Student: The target is a bacterial 8-oxo-dGTP diphosphatase: MILPPKITAMVYCTRDRQVLLLKRTKPPFVGFWVAPGGKLEAGESPVQAAVREFAEETGLYAQDAVLRGIIRETSPVADWQWLMFMYRVTAFTGELLAAPPEGELIWVDIDRLPDLTLPDADRVFAPRLLADTPGVYEAVFTYDESKRLIDVWEHVP

The starting minibinder is: MSERERLEAILPGFVRSGSNRKAEEFLSQVSDDDLRAFYAFLEDKGLSIIRRWLEQTPRFRAVRAQ

Structure prediction before any mutation:
Amino acid sequence: MILPPKITAMVYCTRDRQVLLLKRTKPPFVGFWVAPGGKLEAGESPVQAAVREFAEETGLYAQDAVLRGIIRETSPVADWQWLMFMYRVTAFTGELLAAPPEGELIWVDIDRLPDLTLPDADRVFAPRLLADTPGVYEAVFTYDESKRLIDVWEHVP
Amino acid sequence: MSERERLEAILPGFVRSGSNRKAEEFLSQVSDDDLRAFYAFLEDKGLSIIRRWLEQTPRFRAVRAQ
């Protein structure tokens, strides 16, 4: 029985053709580079969660945030079900945390993303979400029981 | 002690509150003067998302109406 998805909000923060990524220290995908973010808390909207998680994980406060994607990740595993709201941030204040609590932070040239270790789904959707095209990208990424990507459905606006 | 230190503590606390009810609980512990200063701080830093969130709170609306 597939359970209702966990709902998360994530931030691709960009500056000077670079994106801010976080290296995971906890399963799943330990050692993989991902957008900062996390689960919505009770009563939060996705943008509230995005701003909060971004600040907590990076030390940066978004000046604005634009919804760029709504991404479903699903699998045969009943409680491995995700609905992710992906935001783009291009202006912020604050300084990167010296000891970030969720993992190492780096600014990476967007053109170098193919060289980084990203989760399979992120490798597909990051170029969509970092492009300057208008609209909201939607996708469903289907994983098998071993967390390997086996199907992709996309709505490119 | 200092206004700067108080204001620097308000920002993460407000952002972490996450809901209107929790924001009201957090802001009830902040003086009227510090709320006015916090609003000016948000304007100065260009934190328009967080500033608009503060503007909708009953606590700040009451301070503004004074």
């Amino acid at each position: 029985m597939i359970l209702p998805p966990k709902i998360t909000a994530m931030v691709y923060c960009t500056r000077d053709r670079q994106v801010l990524l976080l290296k995971r220290t906890k399963p799943p995908f330990v050692g993989f580079w991902v957008a900062p973010g996390g689960k919505l808390e009770a009563g939060e909207s996705p943008v509230q969660a995005a701003v909060r998680e971004f600040a907590e994980e990076t030390g940066l406060y978004a000046q604005d945030a634009v919804l760029r994607g709504i991404i479903r990740e699903t699998s045969p595993v009943a409680d491995w079900q995700w609905l992710m709201f992906m935001y783009r941030v291009t202006a912020f204040t604050g300084e990167l945390l010296a000891a970030p609590p969720e993992g190492e932070l780096i600014w990476v040239d967007i053109d170098r993303l193919p060289d980084l270790t990203l989760p399979d789904a992120d490798r597909v959707f990051a170029p969509r979400l970092l492009a300057d095209t208008p609209g909201v990208y939607e996708a469903v990424f289907t994983y098998d029981e071993s967390k390997r990507l086996i199907d992709v459905w996309e709505h490119v606006p | 002690m200092s206004e700067r230190e108080r204001l620097e503590a308000i920002l993460p606390g407000f952002v972490r509150s996450g809901s209107n009810r929790k924001a009201e609980e957090f802001l009830s512990q902040v003086s009227d003067d510090d709320l006015r200063a916090f609003y000016a701080f948000l304007e100065d830093k260009g934190l328009s998302i967080i500033r608009r969130w503060l503007e909708q709170t009953p606590r700040f609306r009451a301070v503004r109406a004074q």

Tutor: All structures and outcomes here are computed predictions, not experimental measurements.

Student: In the binder's first helix, Val15 rests against the target's Val51, Arg52 and Tyr61. What's the binding outcome of valine 15 to tyrosine?

Tutor: A predicted reduction, so the starting design remains the incumbent, the best so far. The candidate cannot be placed reliably on the target. Perhaps the ring is too large for valine's space.

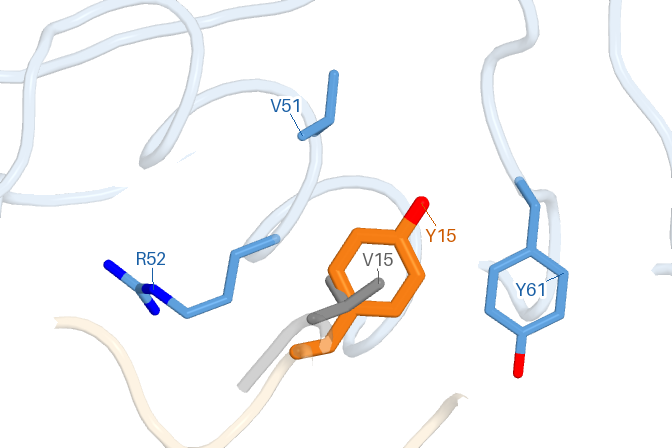
Valine 15 to tyrosine, with the old side chain gray, the new one orange, and target Val51, Arg52 and Tyr61 blue. Throughout, dashed lines are the polar contacts of just the one model drawn; some don't hold up in repeat predictions, and the text doesn't count them.

Student: Leu47, in a binder loop, touches target Tyr61, Gln63 and Thr93. True or false: leucine 47 to alanine would outperform the incumbent.

Tutor: False, it is predicted to underperform badly. No dependable binding arrangement emerges, probably because a lone methyl group cannot cover the surface that leucine does.

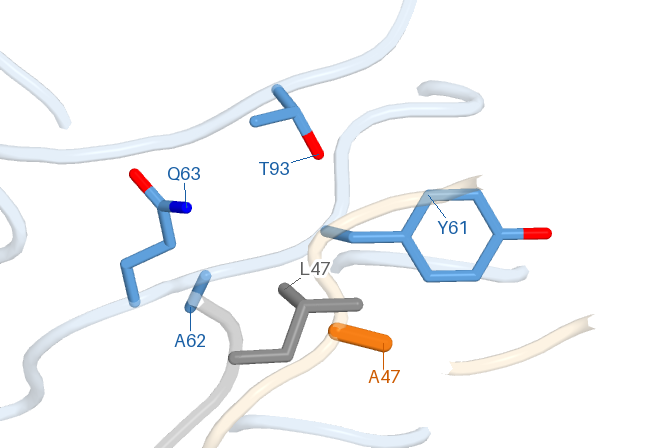
Leucine 47 to alanine, beside target Tyr61, Gln63 and Thr93.

Student: Should valine 15 to lysine, against target Val51, Arg52 and Tyr61, be avoided?

Tutor: Yes, predicted binding drops sharply. The new contacts are uncertain, but a positive charge likely suits neither the nonpolar surface nor the target's positive Arg52.

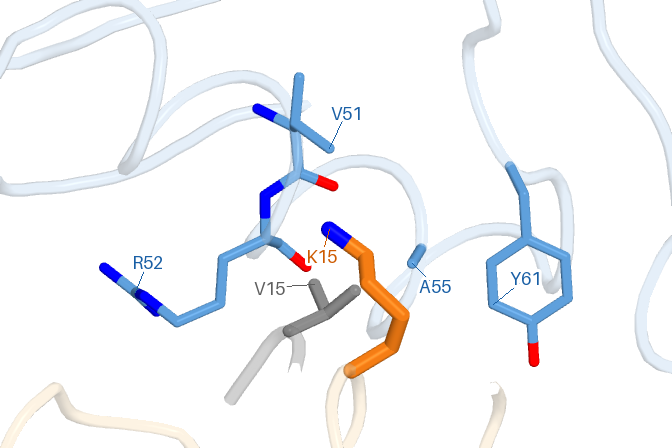
Valine 15 to lysine, near target Val51, Arg52 and Tyr61.

Student: Ile49, in the binder's fourth helix, lies against target Gln63, Asp64 and Ala65. What would you expect isoleucine 49 to arginine to do to binding?

Tutor: Probably weaken it greatly. The candidate finds no convincing placement. Arginine could in principle pair with target Asp64, but partly burying its charge may cost more than that would return.

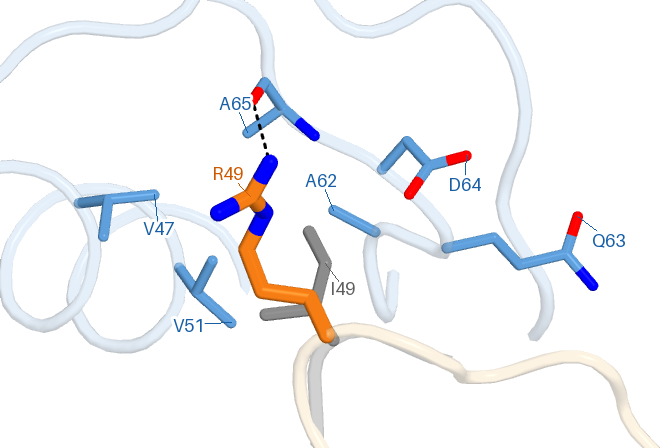
Isoleucine 49 to arginine, near target Val51, Gln63, Asp64 and Ala65.

Student: Leu11, in the binder's first helix, leans on target Tyr61. Classify the effect of leucine 11 to valine on affinity: enhancing, neutral or detrimental?

Tutor: Strongly detrimental in the prediction, with no trustworthy bound structure. Valine is still hydrophobic, but may be too short to reach the ring.

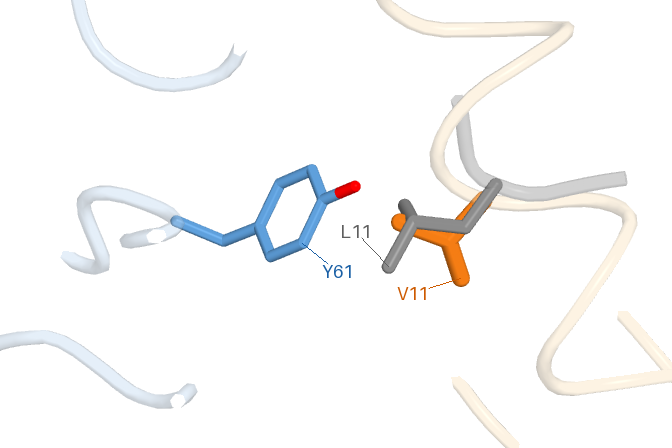
Leucine 11 to valine, beside target Tyr61.

Student: What's the outcome of leucine 47 to phenylalanine, where the binder meets target Tyr61, Gln63 and Thr93?

Tutor: No meaningful shift in predicted binding, so leucine stays. The ring keeps those partners and adds target Ala62. Elsewhere, gains such as a hydrogen bond from binder Asn20 to target Gln48 accompany losses such as binder Trp53's contact with target Val47. Position 47 seems to accept another large hydrophobe.

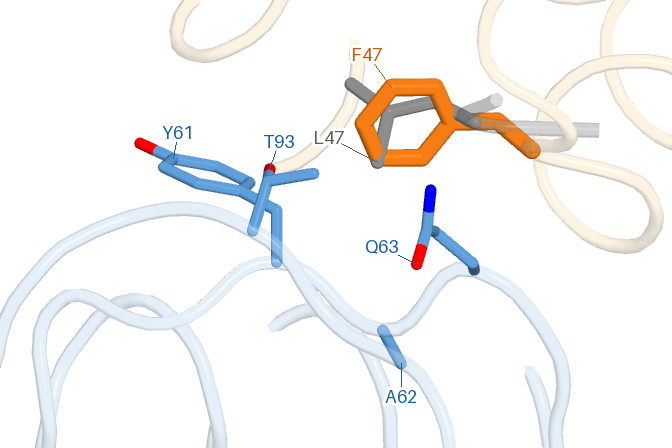
Leucine 47 to phenylalanine, with target Tyr61, Ala62, Gln63 and Thr93.

Student: True or false: isoleucine 49 to proline, along the target loop from Gln63 to Ala65, would beat the incumbent.

Tutor: False, it is predicted to fall far behind, and its placement is uncertain. Proline lacks a backbone amide hydrogen and restricts the chain, which may disturb how this helix meets the loop.

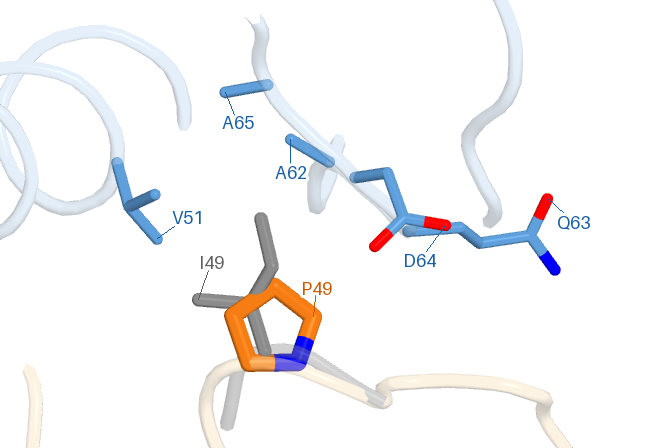
Isoleucine 49 to proline, laid onto the incumbent's pose near target Gln63, Asp64 and Ala65.

Student: Should isoleucine 49 to lysine, against that same loop, be avoided?

Tutor: Yes, computed binding falls steeply, leaving no reliable contacts to examine. Together with arginine, this suggests that a long, positive side chain fits poorly despite the target's nearby Asp64.

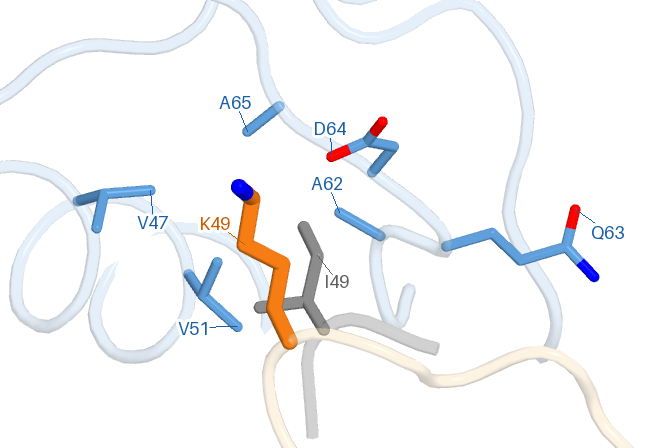
Isoleucine 49 to lysine, near target Val51, Gln63, Asp64 and Ala65.

Student: Gly18, in a binder loop, only grazes target Glu44 and Gln48. What would you expect from glycine 18 to asparagine?

Tutor: Weaker binding, by the prediction. Asparagine hydrogen-bonds to the backbone of target Ala42 and touches Glu44. Binder Arg16 gains a salt bridge with target Glu41 but also presses against the target's like-charged Arg52. That repulsion, or losing glycine's flexibility, may outweigh the new bonds.

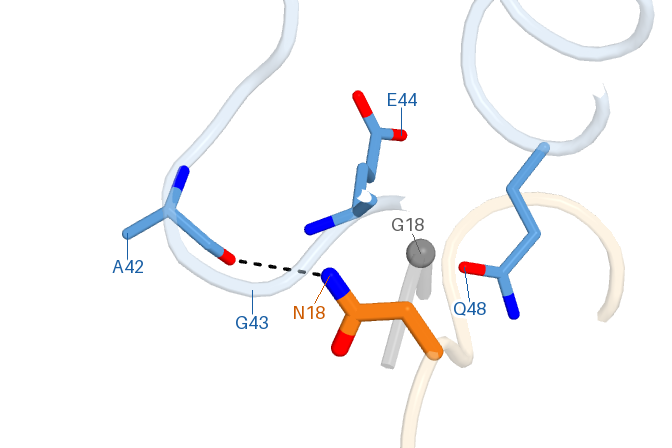
Glycine 18 to asparagine, with target Ala42, Gly43, Glu44 and Gln48.

Student: Phe26, in the binder's second helix, has no lasting contact with the target. How would you classify phenylalanine 26 to methionine?

Tutor: Neutral for predicted affinity, so it is not kept. Methionine does not engage the target either. Binder Gly18's backbone gains a hydrogen bond to target Gln48, and binder Arg16 again approaches target Glu41 and Arg52, without net benefit.

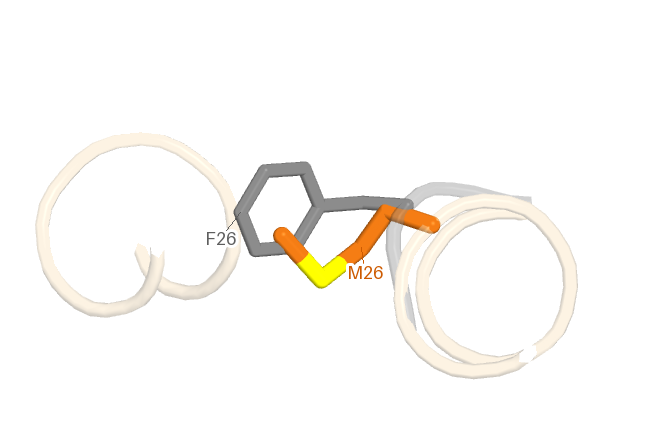
Phenylalanine 26 to methionine, with no target residue close enough to draw.

Student: What's the outcome of valine 15 to aspartate, facing target Val51, Arg52 and Tyr61?

Tutor: A large predicted reduction in binding, with no credible placement. Stripping water from a carboxylate probably costs too much here, even with an arginine nearby.

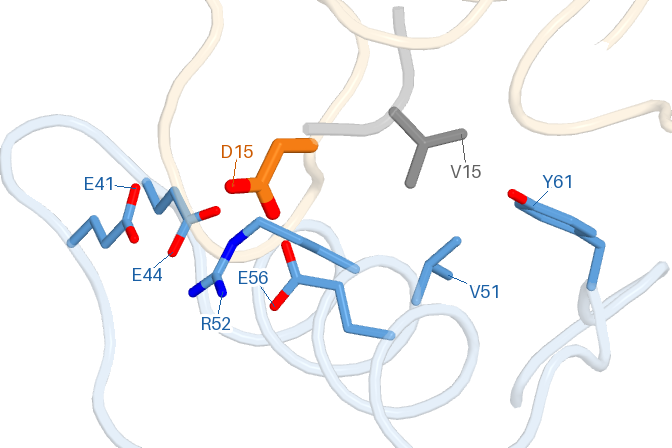
Valine 15 to aspartate, laid onto the incumbent's pose near target Val51, Arg52 and Tyr61.

Student: True or false: isoleucine 49 to tryptophan, at the contact with target Gln63, Asp64 and Ala65, would outperform the incumbent.

Tutor: False, the two are predicted to tie, and isoleucine stays. Tryptophan reaches Val47, Gln48 and Val51 on the target helix, and its backbone hydrogen-bonds with that of target Gln63. However, binder Ile50 loses target Val51, and binder Trp53 loses target Val47. The ring may simply take over its neighbors' work.

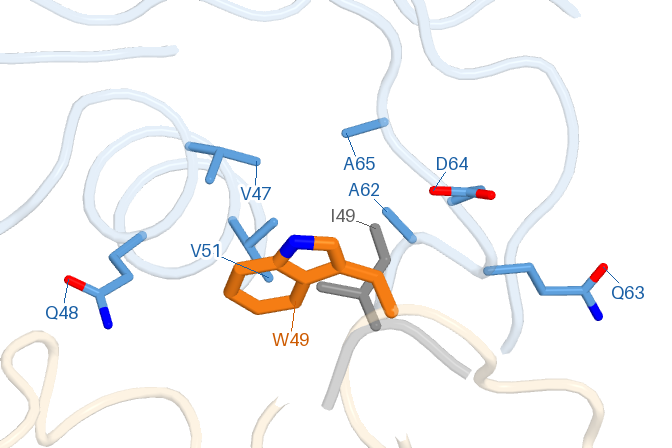
Isoleucine 49 to tryptophan, with target Val47, Gln48, Val51 and Gln63.

Student: Trp53, in the binder's fourth helix, covers target Val47, Gln48 and Val51. Should tryptophan 53 to methionine be avoided?

Tutor: No, it boosts predicted binding, and this candidate becomes the incumbent. Methionine retains only target Gln48, and binder Ile49 loses its contact with target Gln63, so the contacts do not explain the gain. A slimmer, flexible side chain might let the helix settle more easily.

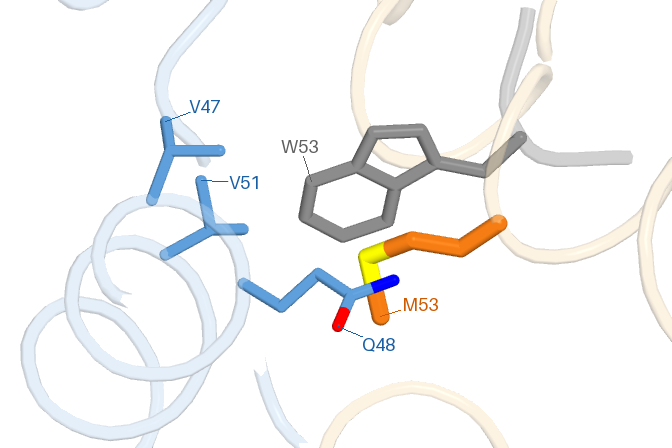
Tryptophan 53 to methionine, beside target Val47, Gln48 and Val51.

Student: With Met53 carried forward, what would you expect from glutamate 43 to arginine? That glutamate, in the binder's third helix, has no consistent target partner.

Tutor: Probably nothing: predicted binding is about the same, and glutamate stays. Arginine finds no partner either, which likely explains why reversing the charge matters so little.

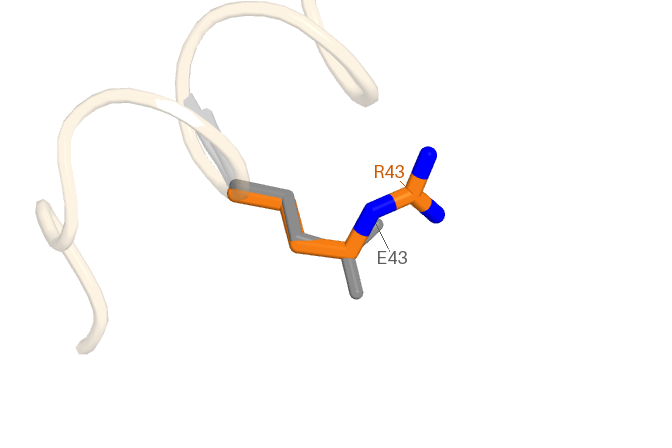
Glutamate 43 to arginine, with no target residue near enough to show.

Student: The incumbent's Ile49 now touches target Val51, Asp64 and Ala65. Is isoleucine 49 to histidine enhancing, neutral or detrimental?

Tutor: Severely detrimental to modelled affinity. Yet histidine keeps those partners, adds target Val47 and hydrogen-bonds to the backbone of target Ala65. Burying its polar ring against valines may cost more than the bond repays.

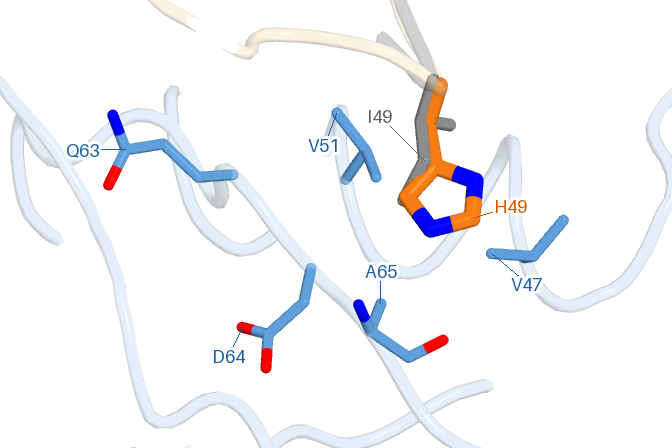
Isoleucine 49 to histidine, with target Val47, Val51, Asp64 and Ala65.

Student: What's the outcome of leucine 11 to alanine, at the contact with target Tyr61?

Tutor: A large reduction in predicted binding. Alanine hardly reaches the ring, which, alongside the valine result, suggests that leucine's length matters.

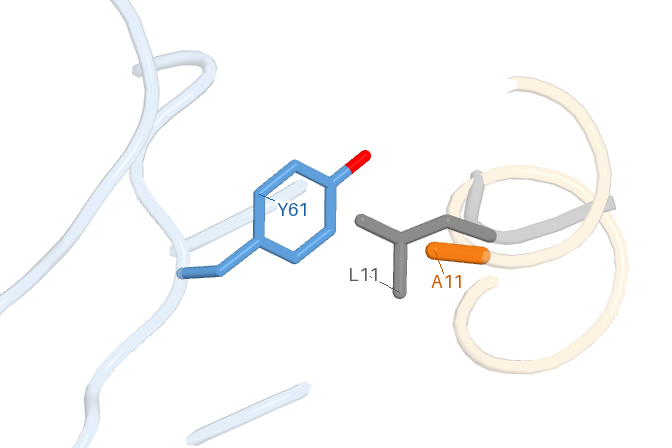
Leucine 11 to alanine, beside target Tyr61.

Student: Binder Val15 now rests on target Arg52 and Tyr61. True or false: valine 15 to tryptophan would beat the incumbent.

Tutor: False, it is expected to bind far more weakly, and no clear arrangement emerges. As with tyrosine, crowding is a plausible cause.

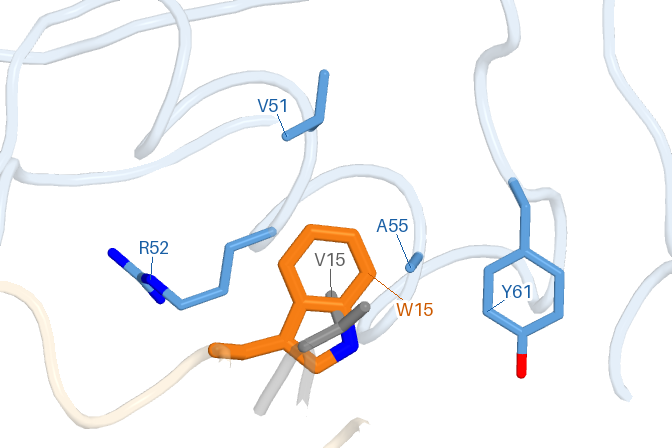
Valine 15 to tryptophan, near target Val51, Arg52, Ala55 and Tyr61.

Student: Should isoleucine 49 to valine, against target Val51, Asp64 and Ala65, be avoided?

Tutor: No, it greatly boosts predicted binding and is kept. Valine touches target Val51, Ala62 and Asp64, and the backbones of binder Ser48 and Val49 both hydrogen-bond with that of target Gln63. Binder Ser19 also gains contact with target Gly43 and Glu44. Being one carbon smaller while still nonpolar may let the backbones meet without displacing neighbors, as tryptophan seems to do.

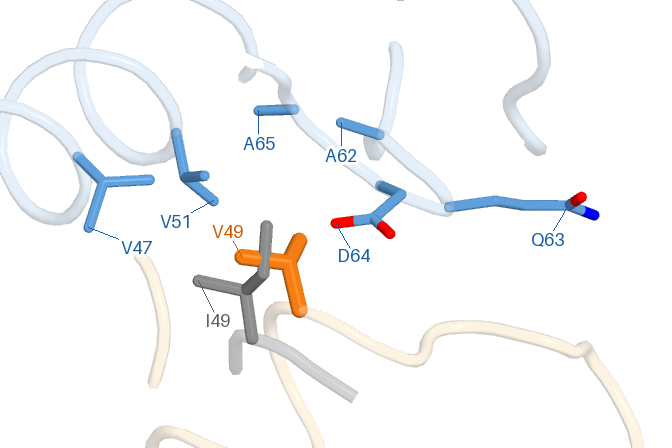
Isoleucine 49 to valine, with target Val51, Ala62, Gln63 and Asp64.

Student: Which design is best overall?

Tutor: The one combining tryptophan 53 to methionine with isoleucine 49 to valine. It is predicted to bind far better than the start, with a confidently modelled interface. Its sequence is: MSERERLEAILPGFVRSGSNRKAEEFLSQVSDDDLRAFYAFLEDKGLSVIRRMLEQTPRFRAVRAQ

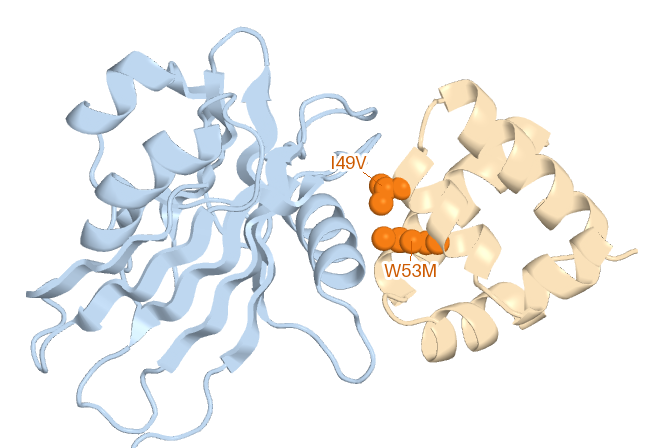
The final complex, with the target pale blue, the binder pale orange, and the edited Val49 and Met53 side chains as orange spheres.

Student: What does this target want from a binder?

Tutor: The predictions favor nonpolar cover over target Val51 and Tyr61, supplied by binder Leu11, Val15, Leu47, Val49, Ile50 and Met53. Around that core, the final model has backbone hydrogen bonds to target Gln63, and salt bridges from binder Lys22 to target Glu41 and from binder Arg52 to target Asp64, though no edit tests those bridges directly.

On the binder, they favor leucine's reach at 11, compact valine at 15, and a large hydrophobe, leucine or phenylalanine, at 47. Methionine is preferred to tryptophan at 53, and in the final model it lies on target Val47, Gln48 and Val51. Valine does best at 49, though it is seen only alongside Met53.

They argue against shortening 11 or 47, charges or large rings at 15, asparagine at 18, and arginine, lysine, histidine or proline at 49. Overall, they favor nonpolar side chains of fitting size over simply adding contacts.